# Substitutions in a minibinder against an Acinetobacter DUF4065 protein

The target is a DUF4065 domain-containing protein from Acinetobacter: MDNKKYIAMDIANYIIWYVNKDQESPLGGLTPLKLQKILYYVAANYLKKHEVLLFDEPFQKWQYGPVVKEVYREFKSANIYHISKPKSLIEESSDAPFGIHKRDFKEGLFLSDKKFVEIADPIIEKLISRKAFDLVEMTHEENAWSRYEPEINSGTQNLTYSMSELKQAKDI

The starting design, our first template, is a 76-residue minibinder: SRKYTPEEIADIIIEGEWALEPYKEEYGDKARELVRAYVLELKKKFTKEELKAAVEILRGILGDELIDEIIEIVEE

Folding the sequences together gives this model.
């Protein structure tokens, strides 16, 4: 499978799992903001290497850098500072009550995707130890964000990253 | 209880500010009241000196206007 199609929460769940797979010794403290920045660099660098989007949900240009809104919704409580476990996903299913079914995270599906793990794993390891404000600053230094800084700072806007803008992300 | 470095407190501040992001659109001009409430909660946990040191770390990211507002709240 050369071009697997994920949703953004699939990749977010992989990051959460990877950081916390050894629960006795996690790689670091994963917060909702760090999750968004790591997600951005994984997706952008995958696109740069393989010319394929990992998922269709757009990154938006927020005051604190790139954000996938669908992932943000999963962790929008102000009391969630450290994330330790992947979330089950809600999917439509004709076989279930109310047409809805839960799909649990299964790391094996990702670990067999060598193109993905070869990009994702080193990026996760490098970035998880960084402070959230450092990661935000890294994204602010990129033209894709900084060119729109006046618009972002003047108020809330639904500005998105294009594919060409994602390719401007730093190599990690 | 463990002691926090200015950098750790800066992370807490920016994470809380970020968590307010979707509500800023809903609240419009009242978004600063949300920031104020968050800073007042932080004052219950950290000293003025700790908060001021952390807030100065964030100046390059958050801009002088917001930083000066946060410092005013901290000094209250």
């Amino acid at each position: 499978m050369d071009n697997k199609k994920y949703i953004a929460m699939d990749i977010a769940n992989y990051i959460i799992w990877y950081v916390n797979k050894d629960q006795e010794s996690p790689l670091g403290g994963l917060t909702p903001l760090k999750l968004q920045k790591i997600l951005y660099y994984v997706a952008a660098n995958y696109l740069k290497k393989h010319e394929v989007l990992l998922f269709d949900e757009p990154f938006q240009k927020w005051q604190y850098g790139p954000v996938v809104k669908e992932v943000y919704r999963e962790f929008k409580s102000a009391n969630i500072y450290h994330i330790s476990k992947p979330k089950s996903l809600i999917e439509e299913s004709s076989d279930a009550p109310f047409g809805i079914h839960k799909r649990d995270f299964k790391e094996g599906l990702f670990l067999s995707d060598k193109k993905f793990v070869e990009i994702a794993d080193p990026i996760i390891e490098k970035l998880i130890s960084r402070k959230a404000f450092d990661l935000v600053e890294m994204t602010h230094e990129e033209n894709a964000w900084s060119r729109y800084e006046p618009e972002i700072n003047s108020g809330t806007q639904n500005l998105t990253y294009s594919m060409s803008e994602l390719k401007q992300a730093k190599d990690i | 209880s463990r002691k926090y470095t200015p950098e750790e407190i800066a992370d807490i501040i920016i994470e809380g500010e970020w968590a307010l992001e979707p509500y800023k659109e809903e609240y419009g001009d009242k978004a600063r009241e949300l920031v104020r409430a968050y800073v007042l909660e932080l004052k219950k946990k950290f000293t003025k000196e700790e908060l001021k040191a952390a807030v100065e770390i964030l100046r390059g990211i958050l801009g002088d206007e917001l930083i000066d507002e946060i410092i005013e709240i901290v000094e209250e």

All the structures and changes in binding described here come from computation, with nothing measured at the bench.

1. Problem: I14F puts an aromatic ring in place of a branched side chain in the binder's first helix. The starting design has no reliable modelled position on the target, so what I14 touches is unknown. What's the call: keep, cut, or indifferent? Solution: Cut; predicted binding worsens. The variant cannot be placed reliably either. The ring may be too bulky, but there are no contacts to check that against.

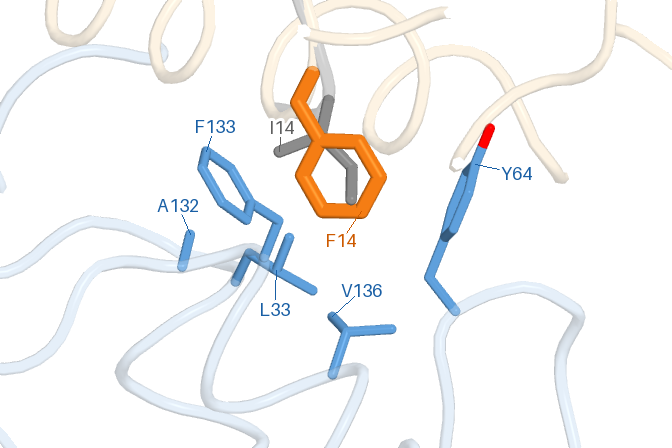
The I14F site, with the old side chain in gray, the new one in orange, and target residues including L33, Y64 and F133 in blue. Here and below, any dashes link polar atoms that lie close in one sampled model; some don't hold up in repeat predictions, and the text doesn't count them.

2. Problem: E15Q and K24T remove a negative and a positive charge from the binder's first helix, where neither original residue has known partners. Is binding better after this pair, or not? Solution: It is predicted to be worse. The binding arrangement remains uncertain, and since the substitutions come together, neither can take the blame alone.

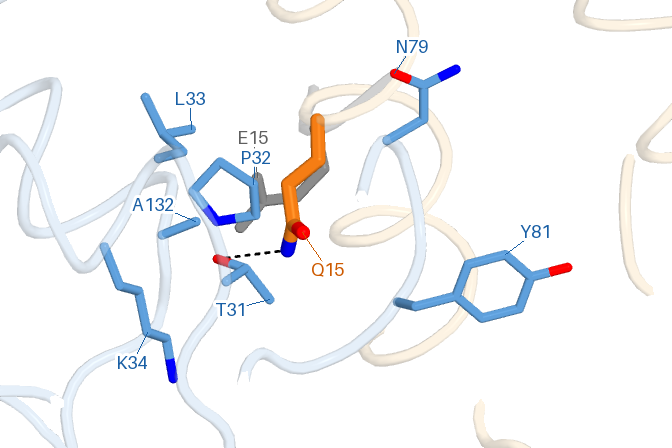
E15Q, shown with target residues including T31, L33, K34 and Y81.

3. Problem: E21W trades an acidic residue in the binder's first helix, its contacts unknown, for a large aromatic one. We need a binder at least as good as the template. Does this variant clear that bar? Solution: No, in the prediction it falls short. No dependable complex emerges to explain why, though extra hydrophobic surface alone is apparently not enough.

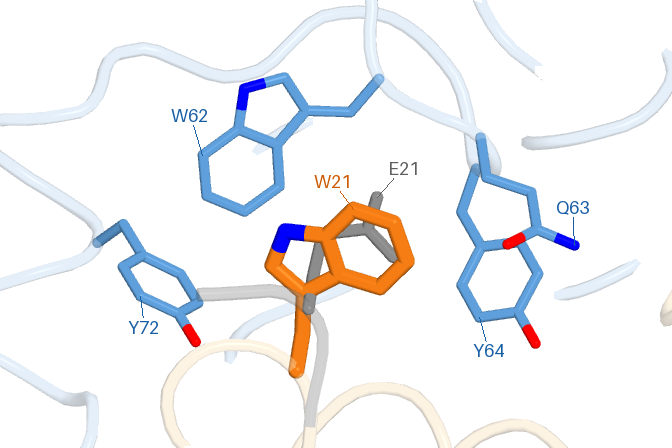
E21W, shown with target residues W62, Q63, Y64 and Y72.

4. Problem: I14M replaces the binder's I14, whose partners are still unresolved, with flexible, unbranched methionine. Does it reduce affinity for the target? Solution: Yes, computed affinity seems to decrease. Again the binder's placement is unclear. With both phenylalanine and methionine faring worse, isoleucine's shape may matter as well as its hydrophobicity.

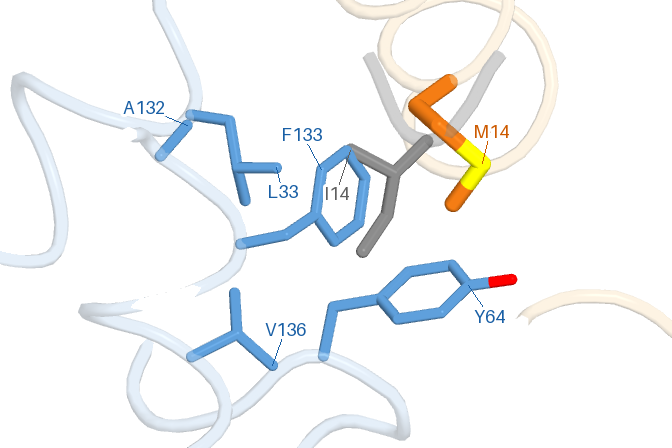
I14M, with target residues including L33, Y64, F133 and V136.

5. Problem: W18S shrinks a tryptophan in the binder's first helix to a small, polar serine. No contacts can be assigned to the tryptophan. Does the substitution favour or disfavour binding? Solution: It disfavours binding in the model. The docking stays ambiguous, so we can only suspect that serine offers too little hydrophobic surface.

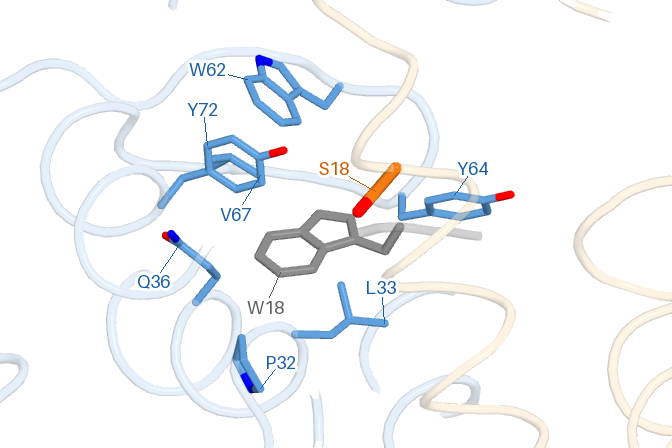
W18S, with target residues including L33, W62, Y64 and Y72.

6. Problem: D11L exchanges an aspartate in the binder's first helix, also without established contacts, for nonpolar leucine. Should we keep it, cut it, or call it indifferent? Solution: Cut it; modelled binding weakens. There is no trustworthy interface to inspect. The two side chains branch similarly, which suggests that the loss of the carboxylate matters.

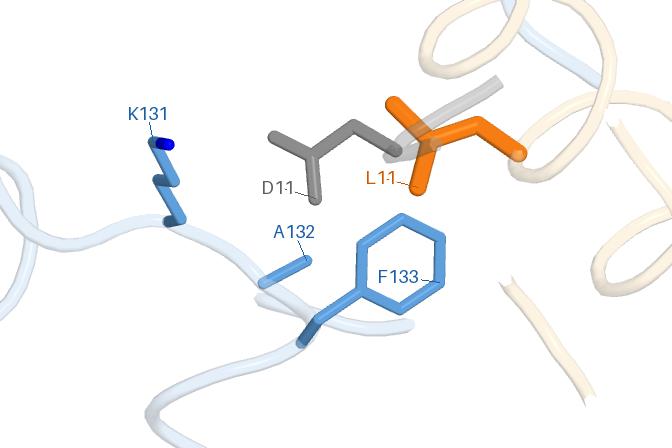
D11L, alongside target residues K131, A132 and F133.

7. Problem: L58F enlarges a hydrophobic residue in the binder's third helix. What the leucine touches in this template is uncertain. Is binding better afterwards, or not? Solution: No, it is expected to be worse, and the starting design remains the template. The ring could crowd its neighbours, but the modelled complex is too uncertain to say.

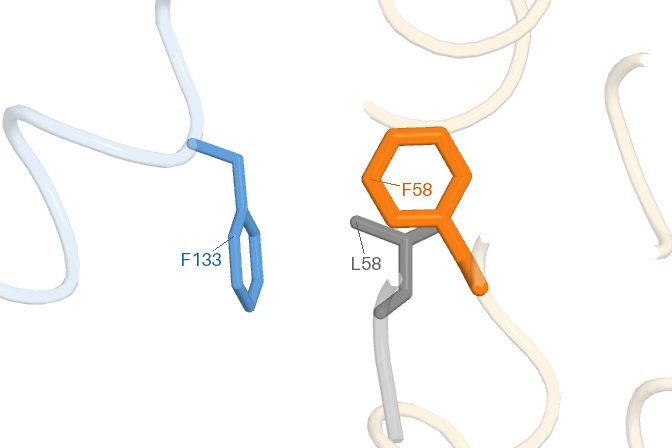
L58F, alongside target residue F133.

8. Problem: W18F swaps the double ring of the binder's first-helix W18, whose partners are unknown, for a single ring. Is this variant at least as good as the template? Solution: Yes, and it is predicted to surpass it by a wide margin, becoming the new template. The binder now takes a well-defined position. F18 nestles among target residues P32, L33, Q36, W62, Y64, V67 and Y72, and its backbone hydrogen-bonds to Y72. This largely hydrophobic, aromatic pocket seems selective for size: tryptophan is probably too large, serine too small and polar, and phenylalanine a close fit.

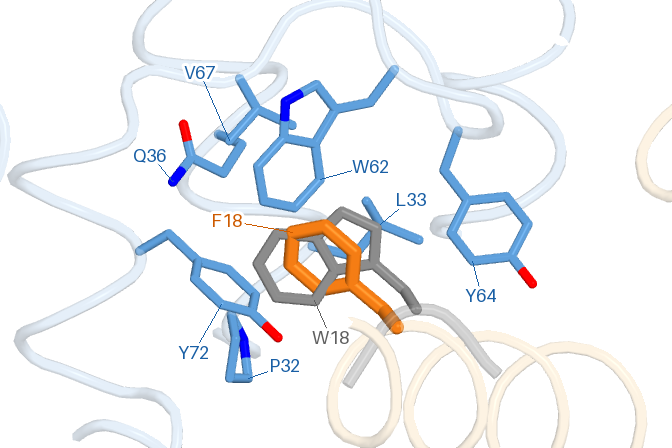
W18F, with target residues P32, L33, Q36, W62, Y64, V67 and Y72.

9. Problem: I61T puts a smaller, more polar residue in the binder's third helix, where I61 rests against target F133, V136 and E137. Does it reduce affinity? Solution: Yes, predicted affinity seems to drop. T61 reaches only V136. Elsewhere, binder E25 gains contact with target Q157, while binder E15 loses target Y81. The likely cost is poorer coverage of the hydrophobic patch around F133.

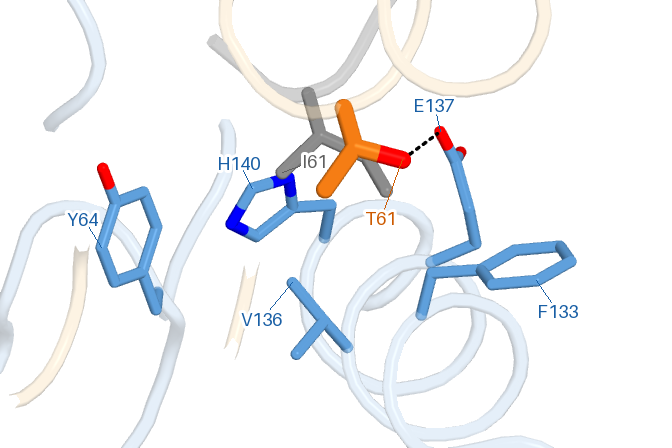
I61T, with target residues including F133, V136 and E137.

10. Problem: D11E keeps the charge but lengthens the side chain by one carbon. In the current template, binder D11 lies against target K131, A132 and F133 and hydrogen-bonds to the backbone of A132 and F133. Does the extra reach favour or disfavour binding? Solution: It disfavours predicted binding. E11 keeps its interactions with K131 and A132 but loses those with F133. Binder E15 also parts from target Y81, and binder I61 from target V136. Aspartate appears to cap the start of a target helix, where backbone NH groups are exposed. Glutamate probably overshoots, and the leucine of round 6 has no side-chain acceptor.

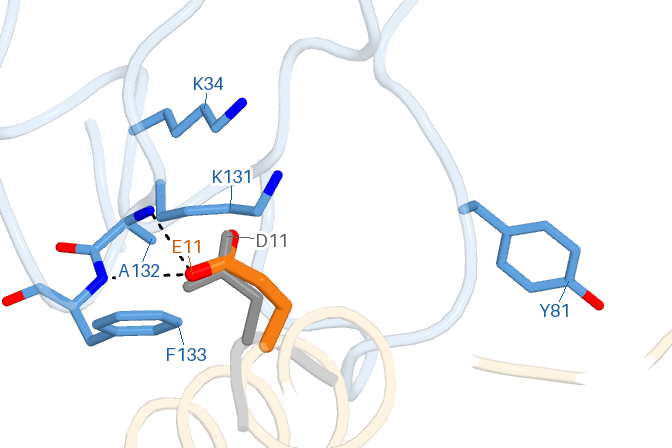
D11E, with target residues including K131, A132 and F133.

11. Problem: E15D shortens an acidic side chain in the first helix. Binder E15 touches target T31, L33 and Y81, with hydrogen bonds to T31 and the backbone of L33. Keep, cut, or indifferent? Solution: Cut; computed binding worsens. D15 holds on to T31 but loses L33 and Y81, and binder E17 loses its hydrogen bond to target Y64. Glutamate's length seems necessary to reach the target backbone. Its charge may matter too, although round 2 does not isolate that.

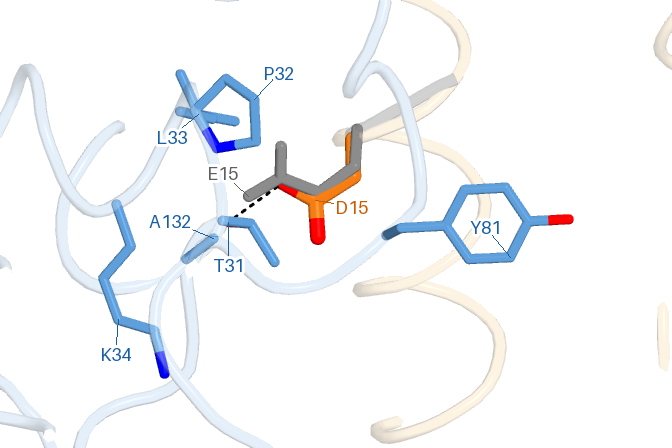
E15D, with target residues including T31, L33 and Y81.

12. Problem: L66N introduces a polar amide in the binder's fourth helix, where L66 only grazes target Q63. Is binding better, or not? Solution: Not better; the prediction is about unchanged, and the template keeps L66. N66 has no lasting contact with the target, suggesting that this position contributes little. Binder E15's contact with target Y81 and binder E17's hydrogen bond to target Y64 also disappear, so neither looks essential.

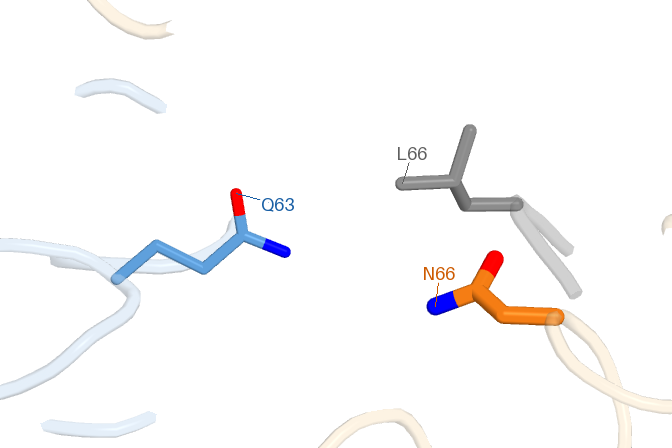
L66N, alongside target residue Q63.

13. Problem: L62F adds an aromatic ring in the binder's third helix, where L62 leans on target Y64. The bar is to match the template or beat it. Does this variant clear it? Solution: No, its modelled binding falls short. F62 still meets Y64. Binder I14 and E25 pick up target V136 and Q157 respectively, while binder E15 loses target Y81. These contacts don't clearly explain the decline, though the ring may shift the surrounding fit.

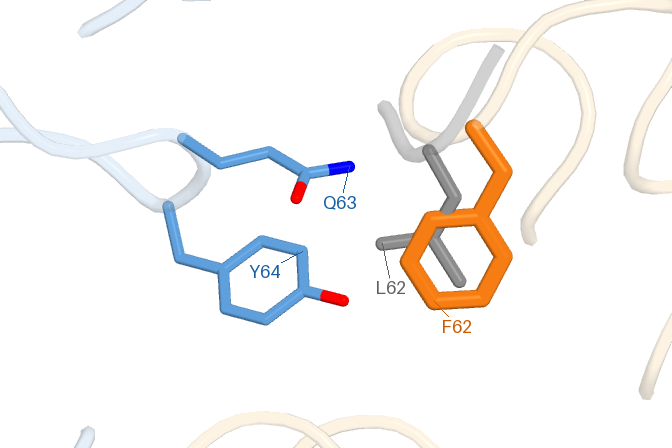
L62F, alongside target residues Q63 and Y64.

14. Problem: Y38F removes a hydroxyl group in the binder's second helix, where Y38 makes no consistent contact with the target. Does it reduce affinity? Solution: No, predicted affinity seems to increase, and F38 joins the template. It has no stable target contact either. Binder D11 and I61 lose their packing against target F133 and V136 respectively, and binder E17 loses its hydrogen bond to target Y64, so the contacts don't account for the gain. One possibility is that phenylalanine sits more comfortably within the binder's own fold.

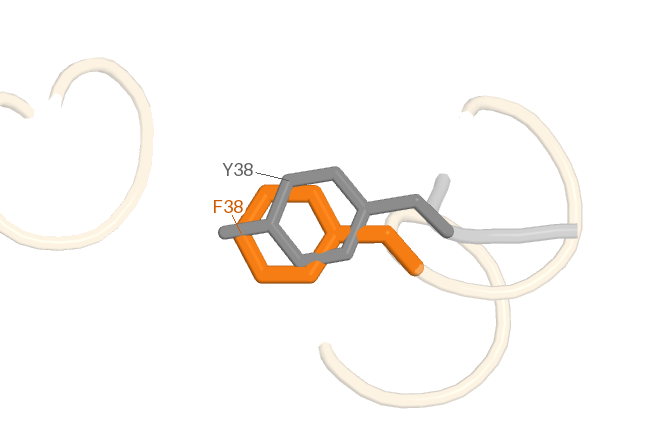
Y38F, with no target residue near enough to be drawn.

15. Problem: E17L makes a position in the binder's first helix hydrophobic, while L40K adds a charge to its second. E17 lies against target Y64, and L40 has no persistent target contact. Does the pair favour or disfavour binding? Solution: It favours binding in the prediction, and both substitutions enter the template. L17 still touches Y64, while K40 finds no regular target partner. Binder D11 regains its packing against target F133, and binder E21 now meets Y64. Binder E25 trades a hydrogen bond to target Q157 for a salt bridge with target K69. Leucine may suit the tyrosine ring better than glutamate does, and lysine may suit the binder's surface, but their contributions cannot be separated.

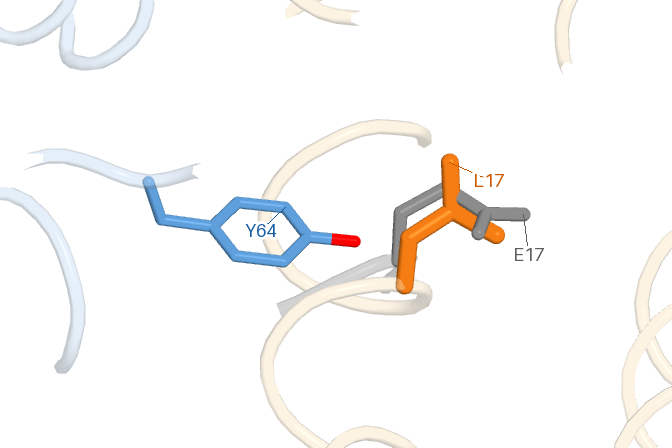
E17L, alongside target residue Y64.

The best design of the series carries E17L, W18F, Y38F and L40K. Its interface is confidently modelled, and it is predicted to bind far better than the start.

Its sequence is: SRKYTPEEIADIIIEGLFALEPYKEEYGDKARELVRAFVKELKKKFTKEELKAAVEILRGILGDELIDEIIEIVEE

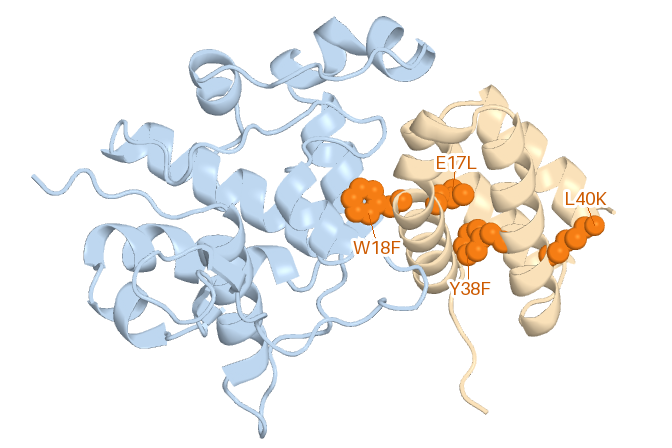
The whole final complex, with the target in pale blue, the binder in pale orange, and side chains that differ from the start as orange spheres.

So what does this target want? Above all, the predictions favour phenylalanine at binder position 18, filling the pocket lined by target L33, W62, Y64 and Y72. On the same helix, they favour two acidic residues of particular lengths. Aspartate at 11 bonds to the backbone of target A132 and F133, and glutamate at 15 reaches target T31 and the backbone of L33 and K34.

Around these anchors, the models favour aliphatic side chains against the target's aromatic rings. Binder I14, L17 and L62 meet target Y64, while binder I14, I57, L58 and I61 cover target F133. Away from the interface, F38 is preferred to tyrosine, and K40 is supported only together with L17.

The predictions argue against tryptophan or serine at binder position 18, phenylalanine at 14, 58 or 62, methionine at 14, tryptophan at 21 and threonine at 61. They also discourage leucine at 11 and changing the length of either acidic anchor. On this surface, a closely fitting side chain is expected to do more than a bigger one.